Designing an antibody Fv against the CBM-cenC domain of endoglucanase C

The starting design is an antibody Fv that sits across loops and strands of the CBM-cenC domain of endoglucanase C from Cellulomonas fimi. All structures, and all judgments of whether binding rises, falls or holds, are computed rather than measured.

Target: LCVAVPAGSAQYGVGVVLNGVAIEEGTTYTLRYTATASTDVTVRALVGQNGAPYGTVLDTSPALTSEPRQVTETFTASATYPATPAADDPEGQIAFQLGGFSADAWTFCL

Starting design: VH: QVQLVQSGAEVKKPGASVKVSCKASGYISEYDIFHWVRQAPGQGLEWMGYIYLKRGVANYHQNFKDRVTMTRDTSISTAYMELSRLRSDDTAVYYCAREGSTGYLPIGFDPWGQGTTVTVSS VL: DIVMSQSPSSLSASVGDRVTITCKSSQSLLNSNYNLNFLAWYQQKPGKSPKLLIYWGSNLQSGVPDRFSGSGSGTDFTLTISSLQPEDFATYYCQQQNLGFTFGQGTKLEIK

Computed backbone of the complex, before any changes:
Amino acid sequence: LCVAVPAGSAQYGVGVVLNGVAIEEGTTYTLRYTATASTDVTVRALVGQNGAPYGTVLDTSPALTSEPRQVTETFTASATYPATPAADDPEGQIAFQLGGFSADAWTFCL
Amino acid sequence: QVQLVQSGAEVKKPGASVKVSCKASGYISEYDIFHWVRQAPGQGLEWMGYIYLKRGVANYHQNFKDRVTMTRDTSISTAYMELSRLRSDDTAVYYCAREGSTGYLPIGFDPWGQGTTVTVSS
Amino acid sequence: DIVMSQSPSSLSASVGDRVTITCKSSQSLLNSNYNLNFLAWYQQKPGKSPKLLIYWGSNLQSGVPDRFSGSGSGTDFTLTISSLQPEDFATYYCQQQNLGFTFGQGTKLEIK
Repeated sequence: LCVAVPAGSAQYGVGVVLNGVAIEEGTTYTLRYTATASTDVTVRALVGQNGAPYGTVLDTSPALTSEPRQVTETFTASATYPATPAADDPEGQIAFQLGGFSADAWTFCL
Repeated sequence: QVQLVQSGAEVKKPGASVKVSCKASGYISEYDIFHWVRQAPGQGLEWMGYIYLKRGVANYHQNFKDRVTMTRDTSISTAYMELSRLRSDDTAVYYCAREGSTGYLPIGFDPWGQGTTVTVSS
Repeated sequence: DIVMSQSPSSLSASVGDRVTITCKSSQSLLNSNYNLNFLAWYQQKPGKSPKLLIYWGSNLQSGVPDRFSGSGSGTDFTLTISSLQPEDFATYYCQQQNLGFTFGQGTKLEIK
């Protein structure tokens, strides 16, 4: 999966999200992915909820280059997020926020 | 609560550079972003760019990218904006502002610094 | 750039009036990942820094009086002051945060 990131994009204007991620407080998880960027860039990778208060249980800033990098993040969840959203219980998500990290246009590949 | 205090007024000649500082009090996270916005006399707000205070990564509006440099000194929680090759139409009040957030999503600029008047005249 | 157009450029109103200010963007501000409009409103009094009033199009910032409200979605947004007070004399700006951080040209509100 590759995403084109326009020059001058706000951090929140371009991203890759995976919704429907169940997270249980107290459980230890491992997030693992392989990513590249067409220029050297630091992005934001997080596990959080897709609704107010937009909290996170993992919030990282991986440095990426054109060389594939396997990133592994182990964390113990500080909150519970459901896989299926409800009115007051937003679903869990894995998100990559890609905008605003480079003055020039670039490509993110996962 | 975070407060932003900017450096004092500057008077410059065309062709010179100006460097404005913005010192933050309070806790600064890895994700805190500081924006620069200017306002010419009697005119509206013009966004110039931003910098992550701790990471040092900056992004500039296209109109400024050839003349502006945004930097920081993390040891004193201070962001800087330097504008070079000044022209008379760069006369303005220059503001810094922190990007506020709810969780990981932005809400807008809060707080703002008090502003720094830069006058460019021959 | 996303162009932000405010209307009117200025207006005069009396204390107690209901006031509306509009903001139109050249592109939709609805972020599909979060189903939120990344649109903020600011108040700026003469000689002062801007103050955040409204975020995500309709959310009231802490400490802002509830006579202020925001509405709209996509490209068309409205700031409403339900009962104008003397301290509301100011210039109001909308700002998009979806691609860059550009402001509308401002609306100057004068109290009669």

The prefixes H: and L: mark the binder's heavy and light chains, and residues without a prefix belong to the target. Numbering runs sequentially along each chain and follows no antibody scheme.

In CDR-H3, H:Y104 lies against L46, Y54 and T56, while its backbone and that of H:G103 hydrogen-bond to the backbones of Y54 and P53, respectively. CDR-H1 meets R44 and the stretch from D59 to S61, and CDR-H2 covers G100 and F101. The light chain follows the loop from G8 to Y12 and also reaches V17, Y54 and Q93. Each trial makes replacements in the best design so far, called the template, and is compared with it.

Trial 1 makes L:F101M in CDR-L3, and with it in place the target is predicted to be engaged about as well as by the template. The phenylalanine rests on A10, whereas the flexible methionine reaches the target's F101. Several heavy-chain residues also gain contact with that ring, but H:Y31 and H:Y50 lose hydrogen bonds. The gains and losses may cancel, and the template stays.

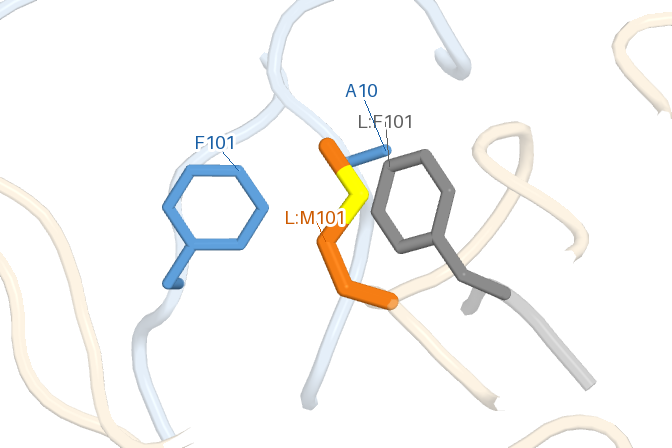
L:F101M is shown near target A10 and F101, with the old side chain gray, the new one orange and the target's residues blue. Throughout, dashed lines are the polar contacts of just the one model drawn; the description keeps to bonds found in a majority of the models.

Trial 2, H:N59T + H:Y104F + L:W56L, is likely a wash for predicted binding. The shorter H:T59 loses the hydrogen bond to the G100 backbone, and L:L56 gives up the tryptophan's contact with Y54. Lacking a hydroxyl, H:F104 no longer bonds to Q49 or Q93, but it nestles against both, keeps its backbone bond to Y54 and adds one to Q97. This broader packing may offset the losses. The template is unchanged.

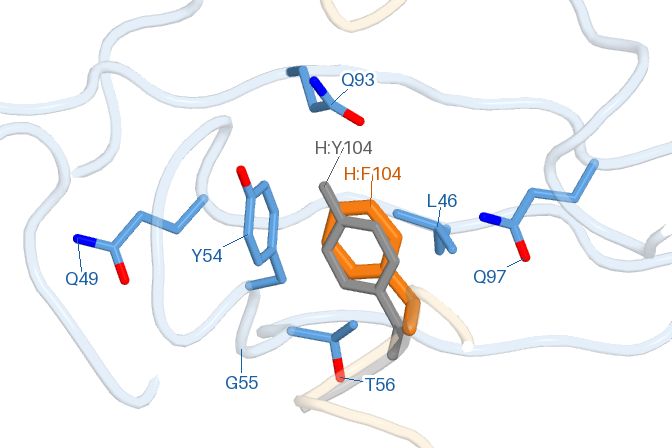
H:Y104F is shown among target residues including L46, Q49, Y54, Q93 and Q97.

In trial 3, our model suggests that L:N31Q in CDR-L1 leaves recognition of the target about the same. The longer amide bonds to the backbone of Q11 instead of Y12, and the pose shifts. Neighbouring light-chain residues gain contacts with Y12 and G13, while H:Y31 loses its packing against R44 and a hydrogen bond to D59. The replacement is not kept.

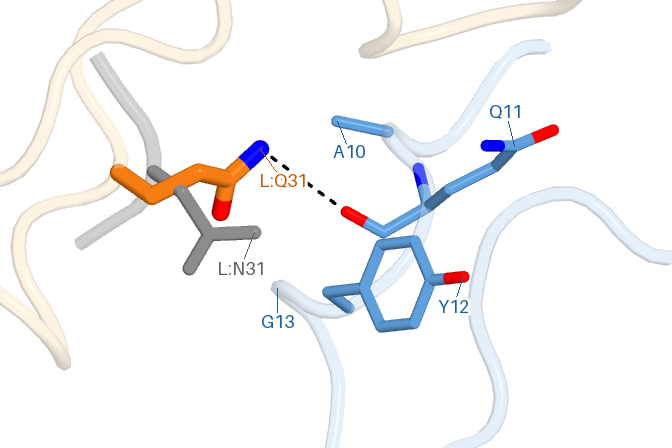
L:N31Q is shown beside target A10 through G13, with the old binder laid onto the new pose.

In trial 4, H:R55F in CDR-H2 is predicted to make the binder tighter than the template. The arginine leans on F101, whereas the phenylalanine settles against T42. Elsewhere, H:Y104 adds contact with G48, and the L:Q97 backbone bonds to Y12. A rigid, neutral ring plausibly suits this patch better than a flexible, charged side chain that is costly to remove from water. This design becomes the template.

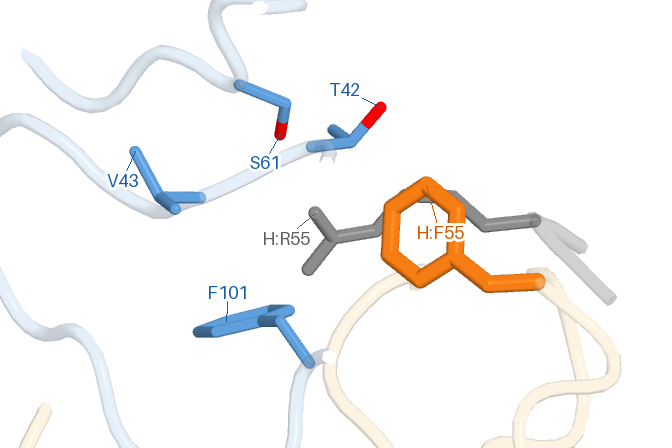
H:R55F is shown with target T42, V43, S61 and F101.

With trial 5's H:Y31E + H:V57S + H:G103F in place, modelled engagement is far worse than the template's. No reliable pose emerges, so only the old contacts offer clues. H:Y31 lies against R44 and D59, where glutamate might be repelled by the aspartate. H:V57 covers F101 and S102, and serine offers less nonpolar surface. H:G103 bonds to the P53 backbone, a close approach that may leave no room for a ring. The effects cannot be separated, and all are discarded.

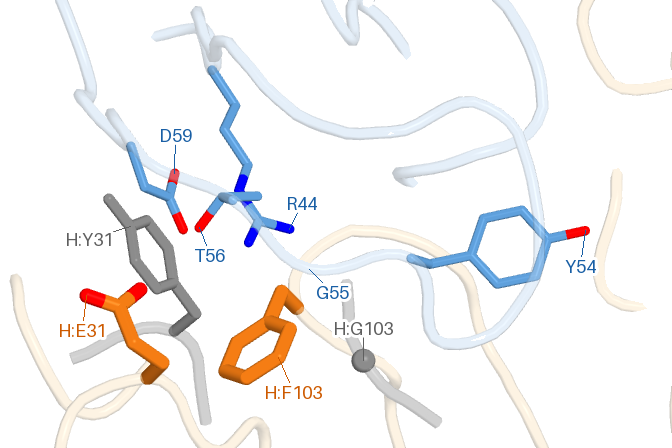
H:Y31E and H:G103F are shown with target R44, Y54, G55, T56 and D59, with the old binder laid onto the new pose.

Trial 6, H:Y31E + H:V57Y + H:T102N, is predicted to be a setback. H:E31 only grazes S61, giving up the tyrosine's packing and hydrogen bonds, and H:N102 loses the threonine's close contact with P53. H:Y57 spreads over G100 through S102 and bonds to the target backbone there, but nearby H:Y52 and H:N59 lose hydrogen bonds. The new contacts apparently do not repay the losses, and the template stands.

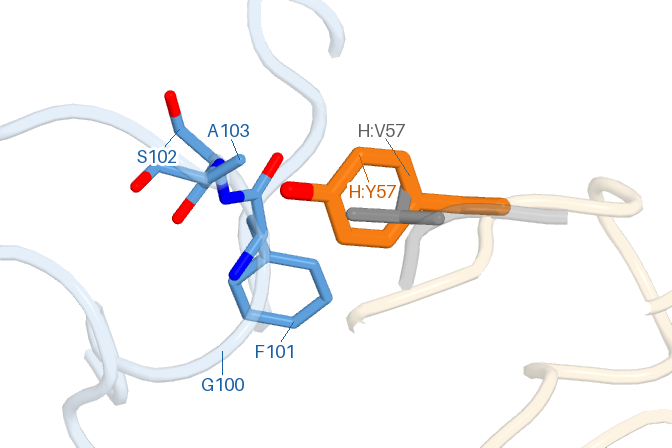
H:V57Y is shown beside target G100, F101, S102 and A103.

For trial 7, our model suggests that H:E30R + L:N98V + L:G100Y slightly enhances recognition. H:R30 bonds to S61 as the glutamate does, and L:V98 preserves a backbone bond to A10. L:Y100 keeps the backbone bond to G8, while its side chain covers A7 and G8 and bonds to the A7 backbone. The added surface may help, as may a positive charge near D59, but neither is tested alone. All three replacements enter the template.

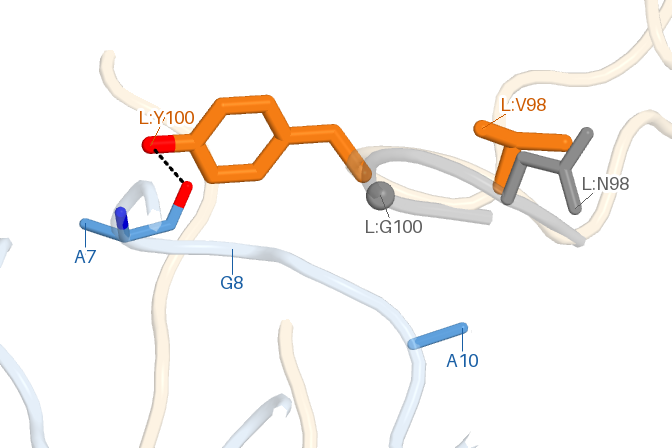
L:N98V and L:G100Y are shown with target A7, G8 and A10.

In trial 8, H:Y52F + H:T102I + L:F38E + L:F101Y is expected to give a tighter binder than the template. H:F52 stays against G100 and F101 but loses contact with Q11 and the hydrogen bond to G99. H:I102 offers P53 a more hydrophobic partner than threonine. L:E38 only brushes Y12, on which the old ring rests, while L:Y101 keeps the A10 contact and adds a bond to the Q11 backbone. That bond and the nonpolar heavy-chain contacts could explain the gain, though the credit belongs to the set. All four are carried forward.

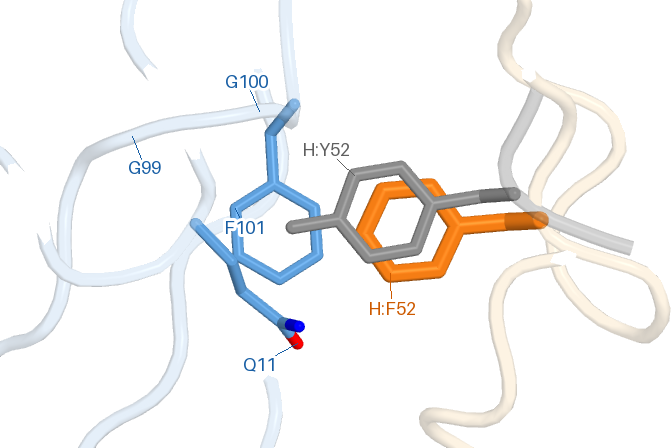
H:Y52F is shown with target Q11, G99, G100 and F101.

With H:F52Y + H:F55R + H:I102T + H:L105I in place for trial 9, the target is predicted to be engaged less well than by the template. H:Y52 bonds to Q11 and G99, and H:R55 bonds to T42 and S61, where the phenylalanine makes packing contacts. H:T102 and H:I105 keep the same partners. Extra hydrogen bonds need not pay, since polar groups give up bonds with water to form them. The result agrees with trial 4, although H:R55 is not isolated here. The template is retained.

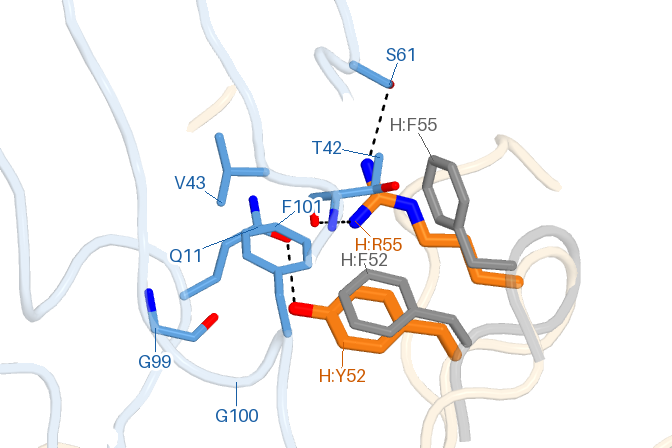
H:F55R and H:F52Y are shown with target residues including Q11, T42, S61, G99 and F101.

Trial 10, H:R30K + L:E38L + L:V98I, comes out as a wash in the prediction. H:K30 keeps the positive charge and the S61 bond, and L:I98 keeps the backbone bond to A10. L:L38 restores packing against Y12, and H:P106 gains contacts with Q11 and Y12. The contacts do not explain why these additions bring no net benefit. The template stays.

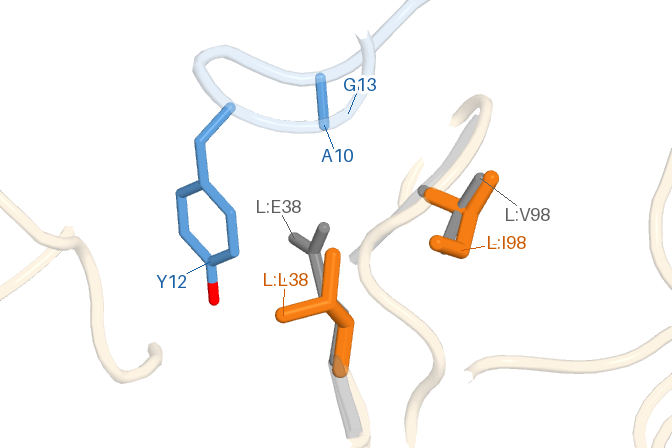
L:V98I and L:E38L are shown with target A10, Y12 and G13.

In trial 11, our model suggests that H:F52L + H:I102W + H:G103W greatly hinders recognition. The binder cannot be placed with confidence. In the template, H:F52 covers G100 and F101, while H:I102 and H:G103 sit against P53. Adjacent tryptophans may overcrowd that spot, and leucine removes an aromatic face from CDR-H2. As in trial 5, bulk at H:103 is a suspect, but it is not tested alone. None of these replacements is kept.

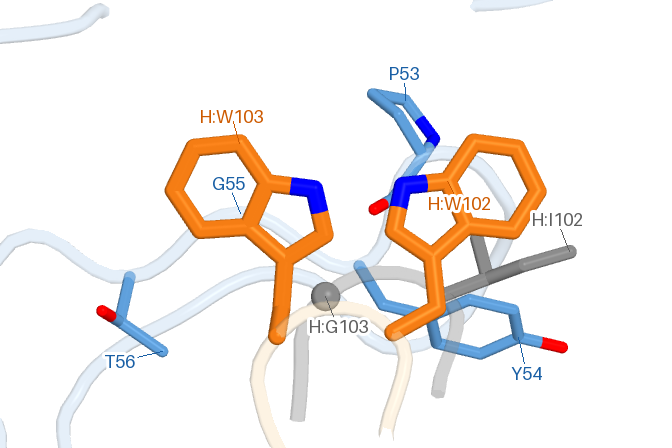
H:G103W and H:I102W are shown with target P53, Y54, G55 and T56.

In trial 12, H:F55R + L:E38F + L:Y100G is computed to make the binder looser than the template. Each restores a starting residue. H:R55 touches T42 and F101 and bonds to the T42 backbone, but loses contact with S61. L:F38 regains packing with Y12, while L:G100 keeps its backbone bond but has no ring to cover G8. Losing the rings at H:55 and L:100 is a plausible cause, consistent with trials 4 and 7. The template is unchanged.

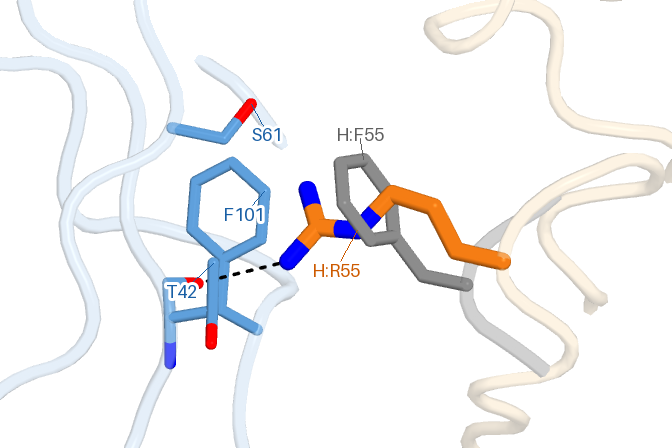
H:F55R is shown with target T42, S61 and F101.

With trial 13's H:I33L in CDR-H1, predicted engagement is about equal to the template's. Both isomers rest against Q11, suggesting that the position of the branch matters little here. Elsewhere, H:R30 trades its bond to S61 for one to the D59 backbone, and L:Y100 gains contact with A7. The template keeps isoleucine.

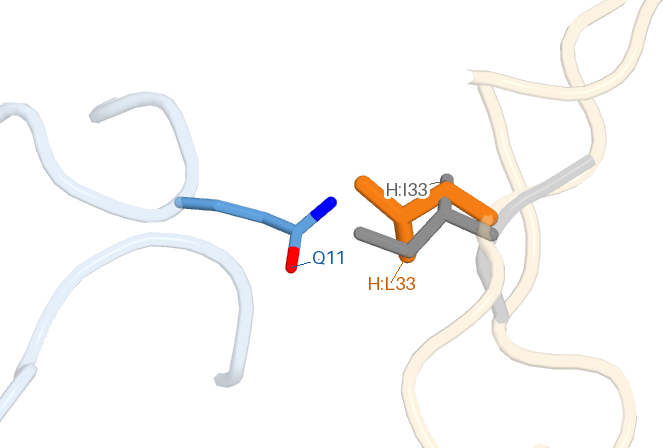
H:I33L is shown beside target Q11.

Trial 14, H:I28L + H:K54H + H:A58T, is likely a slight improvement in modelled binding. Neither H:28 in CDR-H1 nor H:54 in CDR-H2 has a persistent target contact before or after, and H:58 only skims A103 as either residue. Direct contacts do not explain the gain, though loop shape or reduced positive charge might contribute. All three replacements are kept.

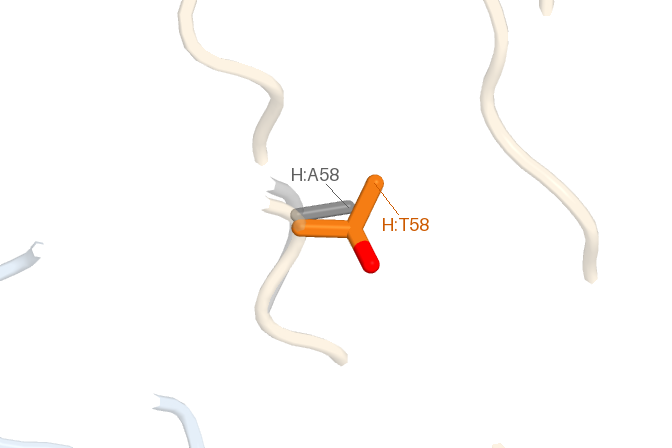
H:A58T is shown with no target residue close enough to be drawn.

The best design overall combines the replacements of trials 4, 7, 8 and 14. It has a confidently modelled interface and is predicted to bind far better than the start.

Final design: VH: QVQLVQSGAEVKKPGASVKVSCKASGYLSRYDIFHWVRQAPGQGLEWMGYIFLHFGVTNYHQNFKDRVTMTRDTSISTAYMELSRLRSDDTAVYYCAREGSIGYLPIGFDPWGQGTTVTVSS VL: DIVMSQSPSSLSASVGDRVTITCKSSQSLLNSNYNLNELAWYQQKPGKSPKLLIYWGSNLQSGVPDRFSGSGSGTDFTLTISSLQPEDFATYYCQQQVLYYTFGQGTKLEIK

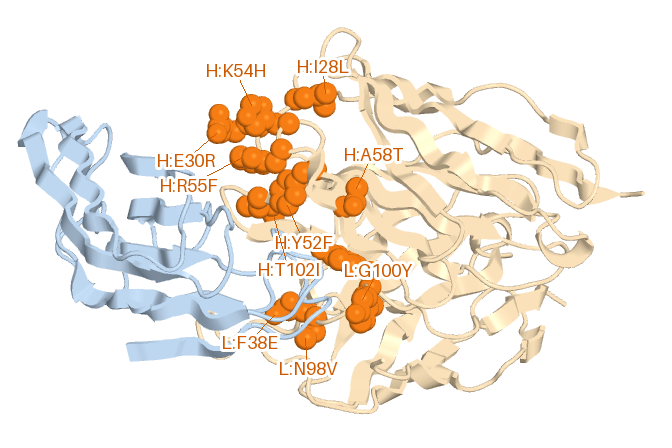
The whole final complex is shown with the target pale blue, the binder pale orange and the side chains that differ from the start as orange spheres.

Against this target, the predictions favor a CDR-H3 whose backbone lies close to P53 and Y54, with glycine at H:103, an aromatic ring at H:104 and aliphatic neighbours at H:102 and H:105. They favor tyrosine at H:31 against R44 and D59, and neutral rings at H:52 and H:55 around the target's F101. Phenylalanine at H:55, which also reaches T42, is the only gain isolated by a single replacement. Along G8 through Y12, they favor backbone hydrogen bonds from CDR-L3, with tyrosines at L:100 and L:101, although both arrive in groups.

Conservative replacements appear tolerated at H:30, H:33, L:31 and L:98. The predictions argue against arginine at H:55 and, on evidence from combined replacements only, against glutamate at H:31 and bulky rings at H:103. Overall, they favor close packing that preserves the backbone pairing over simply adding side-chain hydrogen bonds.